The target was the heavy-metal-associated (HMA) domain of mercuric reductase from Pseudomonas fluorescens. Its site spanned two helices and the neighboring loops and strands.

Target sequence: MTEITVNGMTCTSCATHVKDALEKIPGVNAAVVSYPESRAQVMADTAVSHNQLLAAIAALGYQGS

Starting antibody Fv: VH: QVQLVQSGAEVKKPGSSVKVSCKASGGTISNHPISWVRQAPGQGLEWMGWILAVVNLTNYAQKFQGRVIITADESSNTAYMELNSLKSEDTAVYYCAKQSLARGSSPGEPGTAFLEIWGQGTMVTVSS VL: DIVLTQTPLSLPVSLGDQASISCRSSQSLLDSDGGNGLHWYLQKPGQSPKLLIYKISNRASGVPDRFSGSGSGTDFTLKISRVEAEDLGVYFCSQTSHIPTTTFGAGTKLELK

Folding the sequences together gives this model.
């Protein structure tokens, strides 16, 4: 499981969009995204790197770390 | 400096498919979305979708869902847009563009994406 | 989806005039689902579009300071303080949402009288 801080989410629908995008990535099994906690918890195959997940978050217009 | 060079013009019959390529130089396509935008003669710009190659993540405009396939080959640094079941209305110039992100001014403000670098365009003509 | 409405669709000018182009969004861009920025592109005749202004008011590299952008919420404006021949073409406003979709206004053609 990879934990990512996601800045820029301002509502529940933002968290849903991040979750949906992350779960489309090949090798990602599930994502739990919390708007109040600015956090994504991602269950993924070992082939999916932290930097790949950060790139996806950036593509949606958010800052991951 | 990143440059995007697209494949040449194509003439297609209705019902066929077209696949346009977009090769990047001066930088990688892997970690920034590559968008596809079309422009019918005398008309405005219509966004079709994008791909984030590093994770093979795609997003399509609803109008093109089911007809467009956007792919990428990281080893050749090239993105592709395939449009199926062509109609005369698909006659247009097709552009690829590299997306960049402007960050928010504060932690609570989301960033915004824009199309910073554009290819030269590929004319696709659909006629019988 | 967010609809961007540009006015006017055609703007005839003389060289040296000030020009003003409006873009109105169907939803406030302060809403996180609607994206946070309004961008402007210029398409000169026979060319691909080029980024002019991003995030409302930031000029892209190489864009002269006679171009300025302003606005917030639903109403946005691009101004050209003194129109030059190289400024002629079609101007498009655009936004990218976090859904994530990109939309464009229909364009404003800046042309000589």
């Amino acid at each position: 499981m990879t934990e990512i801080t996601v800045n820029g989410m301002t509502c529940t629908s933002c968290a849903t969009h991040v979750k949906d995008a992350l779960e489309k990535i090949p090798g990602v099994n599930a994502a739990v995204v919390s708007y109040p906690e600015s956090r994504a918890q991602v269950m993924a195959d070992t082939a999916v790197s932290h930097n790949q997940l950060l790139a996806a978050i950036a593509a949606l217009g958010y800052q991951g770390s | 400096q990143v440059q995007l060079v697209q494949s040449g013009a194509e003439v297609k019959k209705p019902g066929s498919s077209v696949k346009v390529s977009c090769k990047a130089s001066g930088g990688t396509i892997s970690n920034h979305p590559i968008s596809w935008v079309r422009q019918a003669p005398g008309q405005g710009l219509e966004w079709m979708g994008w791909i984030l190659a590093v994770v093979n993540l795609t997003n399509y405009a609803q109008k093109f869902q089911g007809r467009v396939i956007i792919t990428a080959d990281e080893s050749s640094n090239t993105a592709y847009m395939e449009l199926n079941s062509l109609k005369s209305e698909d006659t247009a110039v097709y552009y690829c563009a590299k997306q960049s992100l402007a960050r928010g001014s504060s932690p609570g403000e989301p960033g915004t994406a824009f199309l910073e670098i554009w290819g030269q365009g590929t004319m696709v003509t659909v006629s019988s | 989806d967010i609809v961007l409405t540009q006015t006017p669709l055609s703007l005839p000018v003389s060289l040296g005039d000030q020009a003003s182009i409006s873009c109105r969004s169907s939803q406030s861009l302060l809403d996180s689902d609607g994206g946070n920025g309004l961008h402007w592109y210029l398409q000169k005749p026979g060319q691909s579009p080029k980024l002019l202004i991003y995030k409302i008011s930031n000029r892209a590299s190489g864009v002269p300071d006679r171009f300025s952008g302003s606005g917030s919420g639903t109403d946005f404006t691009l101004k050209i303080s003194r129109v030059e021949a190289e400024d002629l073409g079609v101007y498009f406003c655009s936004q990218t949402s976090h859904i994530p979709t990109t939309t464009f206004g229909a364009g404003t053609k800046l042309e000589l009288k």

Binder residues are marked HC (heavy chain) or LC (light chain) and numbered sequentially along each chain; unmarked residues belong to the target. All structures and binding outcomes were computational estimates, never measured. Each variant was compared with the parent sequence, the best design up to that point.

## Variant 1: HC V54E

HC V54, in CDR-H2, hydrogen-bonded to Q52 through its backbone. With glutamate there, predicted affinity fell. No reliable pose emerged, so the cause was unclear, though a charge may be costly so close to the helix.

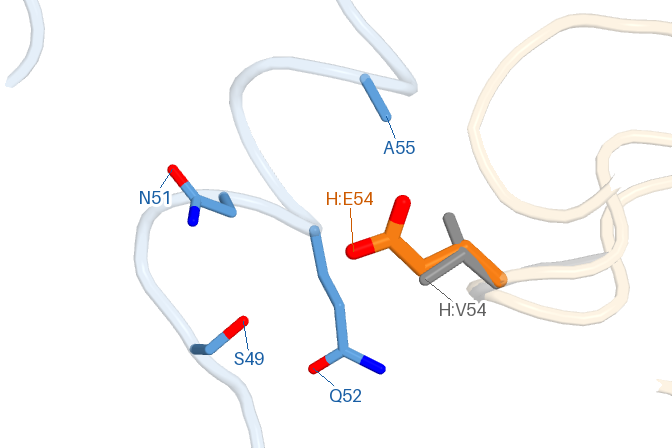
HC V54E near S49, N51, Q52 and A55, with the old side chain gray, the new one orange and target residues blue. Throughout, dashed lines are the polar contacts of just the one model drawn; the description keeps to bonds found in a majority of the models.

## Variant 2: HC P110G

HC P110, in CDR-H3, rested against G8 and Y62. Swapping it for glycine brought a large predicted loss, and the complex could not be modelled with confidence. Glycine removes both a packing surface and a backbone restraint, and either could have mattered.

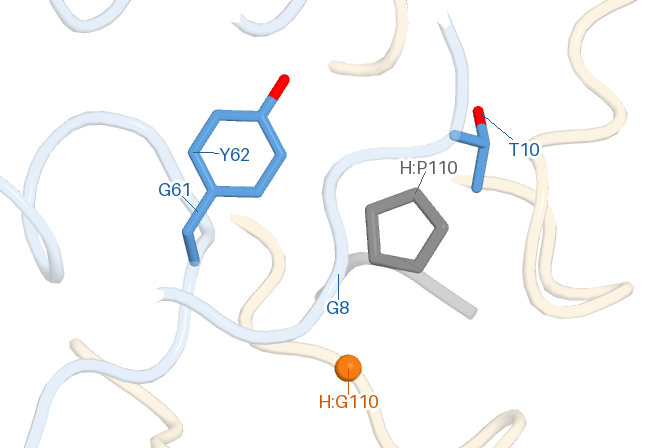
HC P110G laid onto the parent pose, with G8, T10, G61 and Y62.

## Variant 3: HC V55S/N56A

In CDR-H2, HC V55 packed against I25 and Q52, while HC N56 only grazed P26. The modelled interaction got much stronger, and this variant became the parent sequence.

HC S55 kept the I25 contact and hydrogen-bonded to the Q52 backbone, and HC A56 settled against P26. Nearby, HC N31 gained a hydrogen bond to N51, and HC L57 reached the target's A56. Smaller side chains probably let the loop seat better, although this variant could not divide the credit between them.

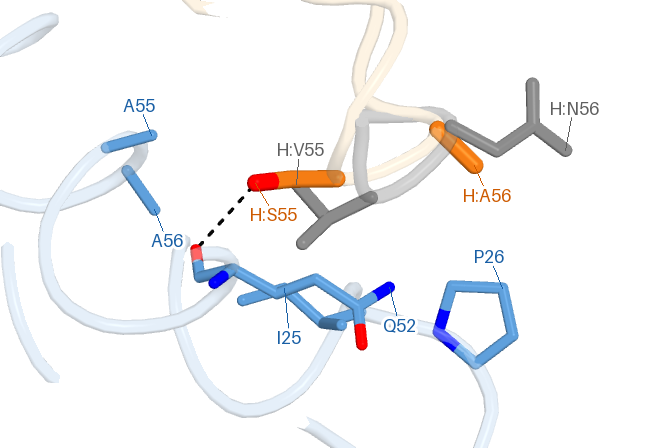
HC V55S/N56A with the target's I25, P26, Q52, A55 and A56.

## Variant 4: HC V54T

Threonine, similar in shape but polar, replaced HC V54, whose backbone bonded to Q52. Predicted affinity fell sharply. That bond survived, but HC Q99 and LC H98 lost their hydrogen bonds to the backbones of A59 and L60, and LC H98 left G61. These distant losses suggested a shifted binder, for no obvious local reason.

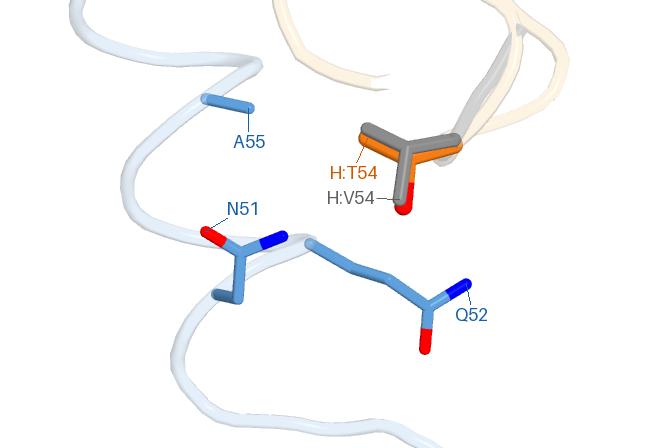
HC V54T beside N51, Q52 and A55.

## Variant 5: HC R103L

HC R103, in CDR-H3, had initially hydrogen-bonded to Q63 but hardly reached it in the current parent sequence. Leucine gave a predicted gain and was carried forward. It packed against Q63, suggesting that a compact nonpolar group suited this strand better than a long, flexible, charged one.

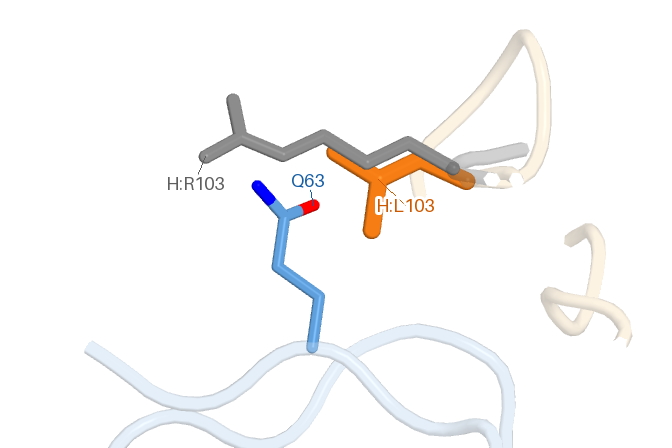
HC R103L beside Q63.

## Variant 6: HC L52Y/P107L

HC L52 lay against the target's A55 and A56; HC P107 packed on N7 and made a backbone-to-backbone hydrogen bond with G8. The pair produced a large predicted loss and no dependable pose. Tyrosine may have crowded the helix, or losing proline may have loosened CDR-H3.

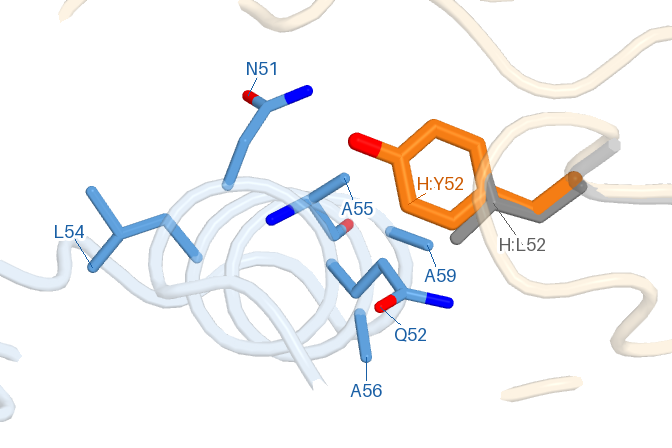
HC L52Y laid onto the parent pose, with the target's N51, Q52, L54, A55, A56 and A59.

## Variant 7: HC S55N/G111D

HC S55 touched I25 and bonded to the Q52 backbone, while HC G111 paired backbone to backbone with G61. The modelled interaction became much weaker.

Both new residues kept those contacts and added hydrogen bonds, HC N55 to Q52 and HC D111 to Q63. However, HC A56 came off P26, and HC L57 lost I25 and the target's A56. The extra bonds apparently could not make up for poorer CDR-H2 packing.

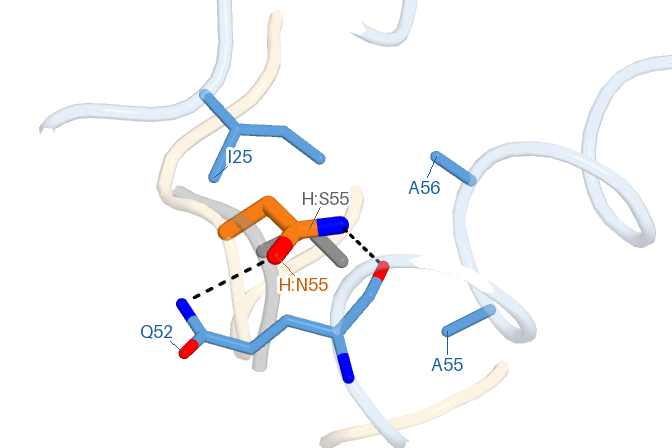
HC S55N with the target's I25, Q52, A55 and A56.

## Variant 8: HC S55H/L57F

HC S55 sat by I25 and the Q52 backbone, and HC L57 packed against K24, I25 and the target's A56. With rings at both positions, predicted affinity dropped steeply. The pose was uncertain, but crowding between the helices was a plausible cause.

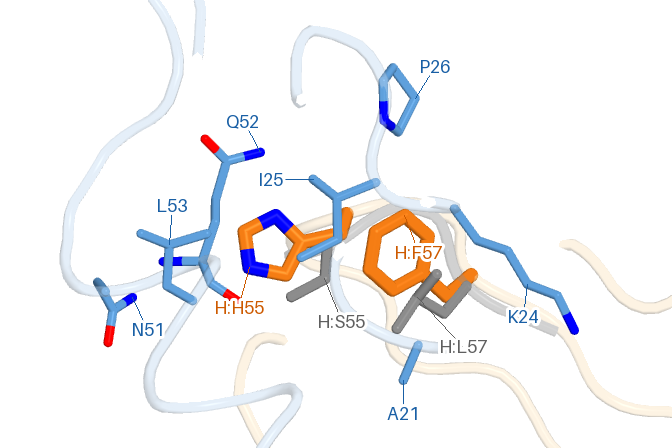
HC S55H/L57F laid onto the parent pose, with A21, K24, I25, P26, N51, Q52 and L53.

## Variant 9: HC L52F/L57F

Together, these CDR-H2 leucines covered the target's K24, I25, A55 and A56. Swapping both for phenylalanine caused a large predicted loss, again without a trustworthy pose. Since the positions stayed nonpolar, size or shape was the likelier problem, though neither swap was tested alone.

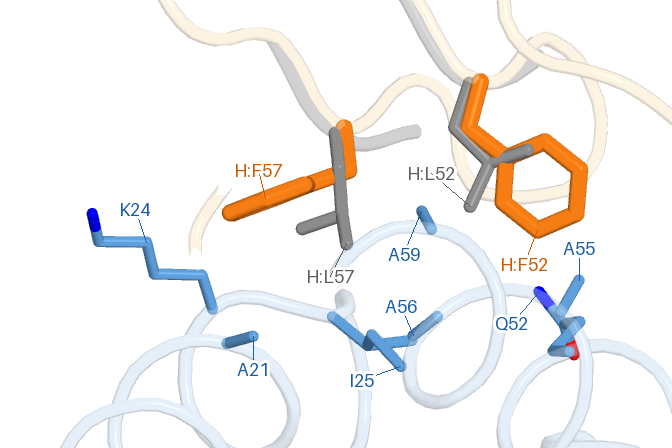
HC L52F/L57F laid onto the parent pose, with the target's A21, K24, I25, Q52, A55, A56 and A59.

## Variant 10: HC S55V

This swap restored the original valine in place of the serine that bonded to the Q52 backbone, leaving HC A56 in place. Predicted affinity fell a long way.

Valine packed on I25 and Q52 without the hydrogen bond. HC N31 lost its bond to N51, and HC L57 traded I25 and the target's A56 for A21. Serine therefore mattered in its own right, probably by anchoring the loop.

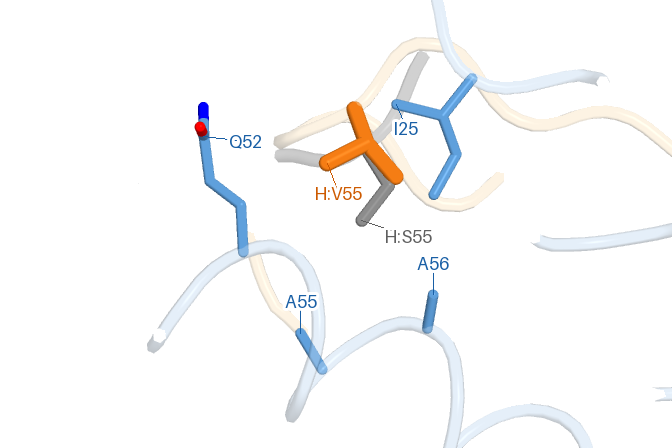
HC S55V with the target's I25, Q52, A55 and A56.

## Variant 11: LC I99L

LC I99, in CDR-L3, only brushed H17 in the parent sequence. With leucine, predicted affinity was essentially unchanged, and the swap was not kept. Leucine packed on H17 and LC P100 picked up A59, but these contacts seemed to add little.

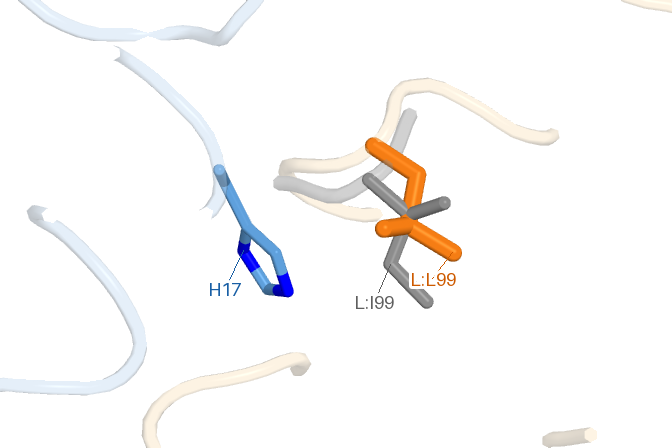
LC I99L beside H17.

## Variant 12: LC H98W

LC H98, in CDR-L3, hydrogen-bonded to the L60 backbone and packed against G61 and Y62. Tryptophan made the modelled interaction far weaker. Only the Y62 contact remained, suggesting that the larger ring could not take up histidine's bonding position.

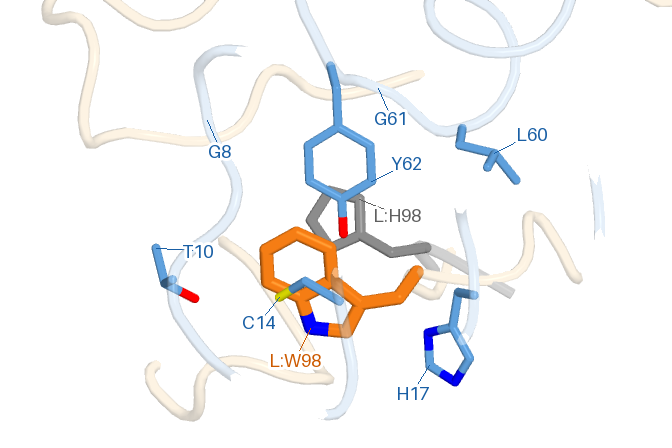
LC H98W with G8, T10, C14, H17, L60, G61 and Y62.

## Variant 13: HC L57M/LC P100L

HC L57 contacted K24, I25 and the target's A56, while LC P100 rested on L60. The result was a large predicted loss.

Methionine kept the target's A56 but exchanged K24 and I25 for A21, and LC L100 packed on A59 instead of L60. HC L101 lost A58, and LC H98 lost both its L60 bond and G61. Either swap could have disturbed the fit.

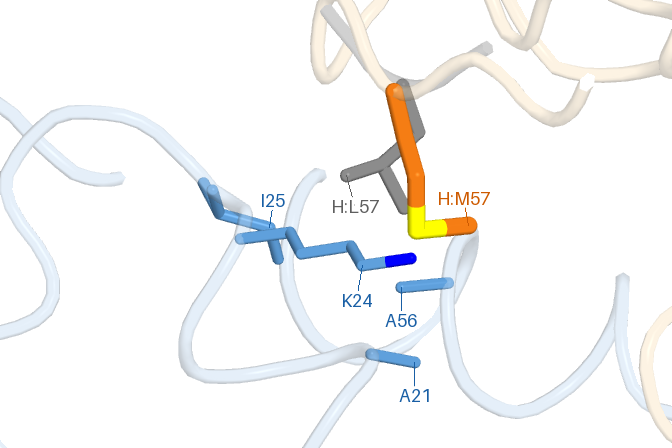
HC L57M with the target's A21, K24, I25 and A56.

## Variant 14: LC L38F/H98F

LC L38, in CDR-L1, had no consistent target contact, whereas LC H98 engaged L60, G61 and Y62. Predicted affinity fell heavily.

LC F38 also made no lasting contact. LC F98 packed on C14, H17 and Y62, and HC P110 lost G8. Phenylalanine's side chain cannot hydrogen-bond to the L60 backbone, a likely cause, although an indirect effect of LC F38 remained possible.

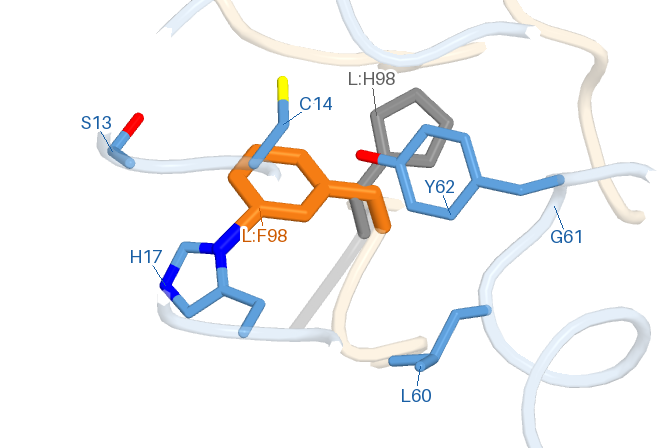
LC H98F with S13, C14, H17, L60, G61 and Y62.

## Variant 15: HC G108R/P110G

In CDR-H3, HC G108 skimmed G8 and T10, and HC P110 now packed against G8, T10 and Y62. The modelled interaction got weaker. Arginine added no firm contact, and HC G110 only grazed G8 and G61, so lost proline packing was a likely contributor. The loss was milder than in variant 2, but the parent sequences differed, so arginine could not be credited.

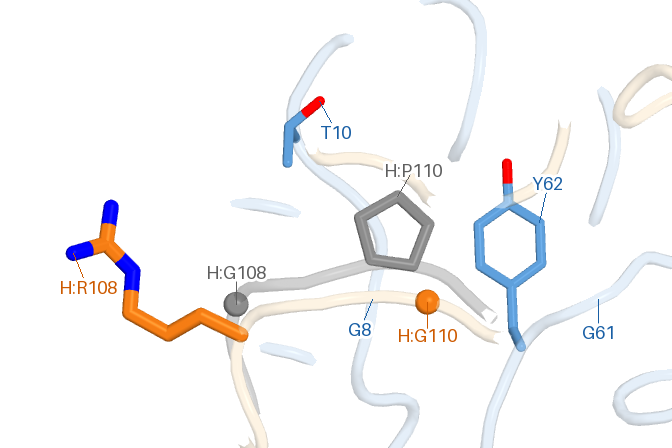
HC G108R/P110G with G8, T10, G61 and Y62.

## Variant 16: HC N31R/P110L

HC N31, in CDR-H1, hydrogen-bonded to N51, and HC P110 lay on G8, T10 and Y62. A large predicted loss followed.

Leucine kept proline's contacts, but arginine scarcely reached N51. HC L57 also lost I25, and HC Q99 lost its bond to the A59 backbone. The missing N51 bond, a more flexible CDR-H3, or both may have been responsible.

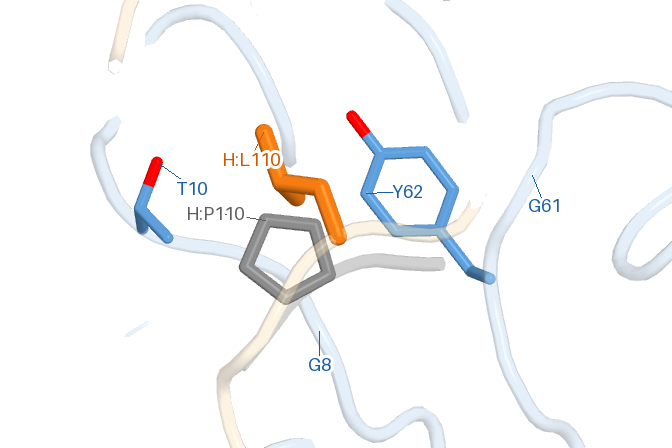
HC P110L with G8, T10, G61 and Y62.

## Variant 17: HC S55G

Glycine removed the side chain of HC S55, the residue touching I25 and bonding to the Q52 backbone. Predicted affinity fell sharply, and no convincing pose was found. Small size alone seemed insufficient; serine's hydroxyl or its more restrained backbone was probably needed.

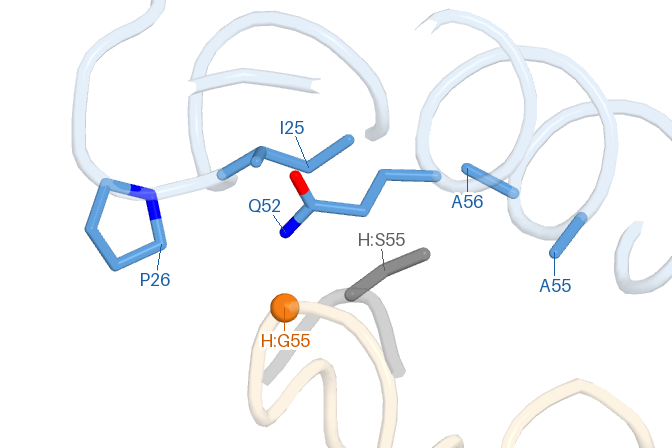
HC S55G with the target's I25, P26, Q52, A55 and A56.

## Final design and target preferences

The best design was variant 5, carrying HC V55S/N56A/R103L. Its interface was confidently modelled, and its predicted affinity was far above that of the start.

Final sequence: VH: QVQLVQSGAEVKKPGSSVKVSCKASGGTISNHPISWVRQAPGQGLEWMGWILAVSALTNYAQKFQGRVIITADESSNTAYMELNSLKSEDTAVYYCAKQSLALGSSPGEPGTAFLEIWGQGTMVTVSS VL: DIVLTQTPLSLPVSLGDQASISCRSSQSLLDSDGGNGLHWYLQKPGQSPKLLIYKISNRASGVPDRFSGSGSGTDFTLKISRVEAEDLGVYFCSQTSHIPTTTFGAGTKLELK

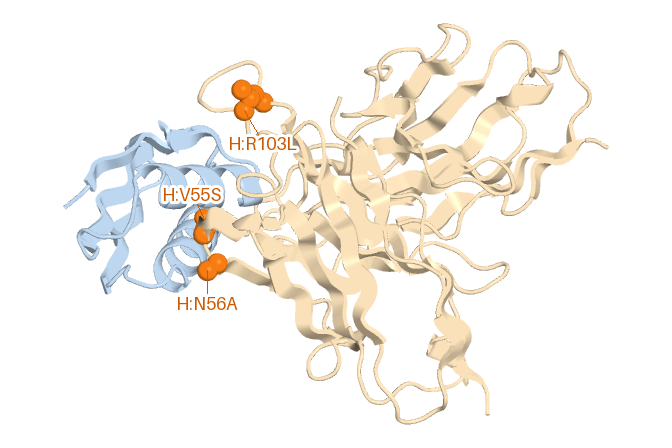
The final complex, with the target pale blue, the binder pale orange and side chains that differ from the start as orange spheres.

Against I25, P26 and the helix carrying Q52, the predictions favored a compact CDR-H2. Serine at HC 55, small and able to bond to the target backbone, had the clearest support. It sat alongside valine at HC 54, alanine at HC 56 and leucines at HC 52 and 57, with HC N31 bonding to N51.

Along A59 to Q63, the predictions favored backbone hydrogen bonds from HC Q99, HC G111 and LC H98, proline at HC 110 against G8, T10 and Y62, and leucine over arginine at HC 103. LC 99 accepted either isoleucine or leucine.

They disfavored glutamate or threonine at HC 54, glycine at HC 55 or 110, and larger aromatics at LC 98. Aromatics in CDR-H2 also fared badly, though only paired swaps tested them. Added contacts brought no predicted benefit when the existing packing and backbone bonds were not preserved.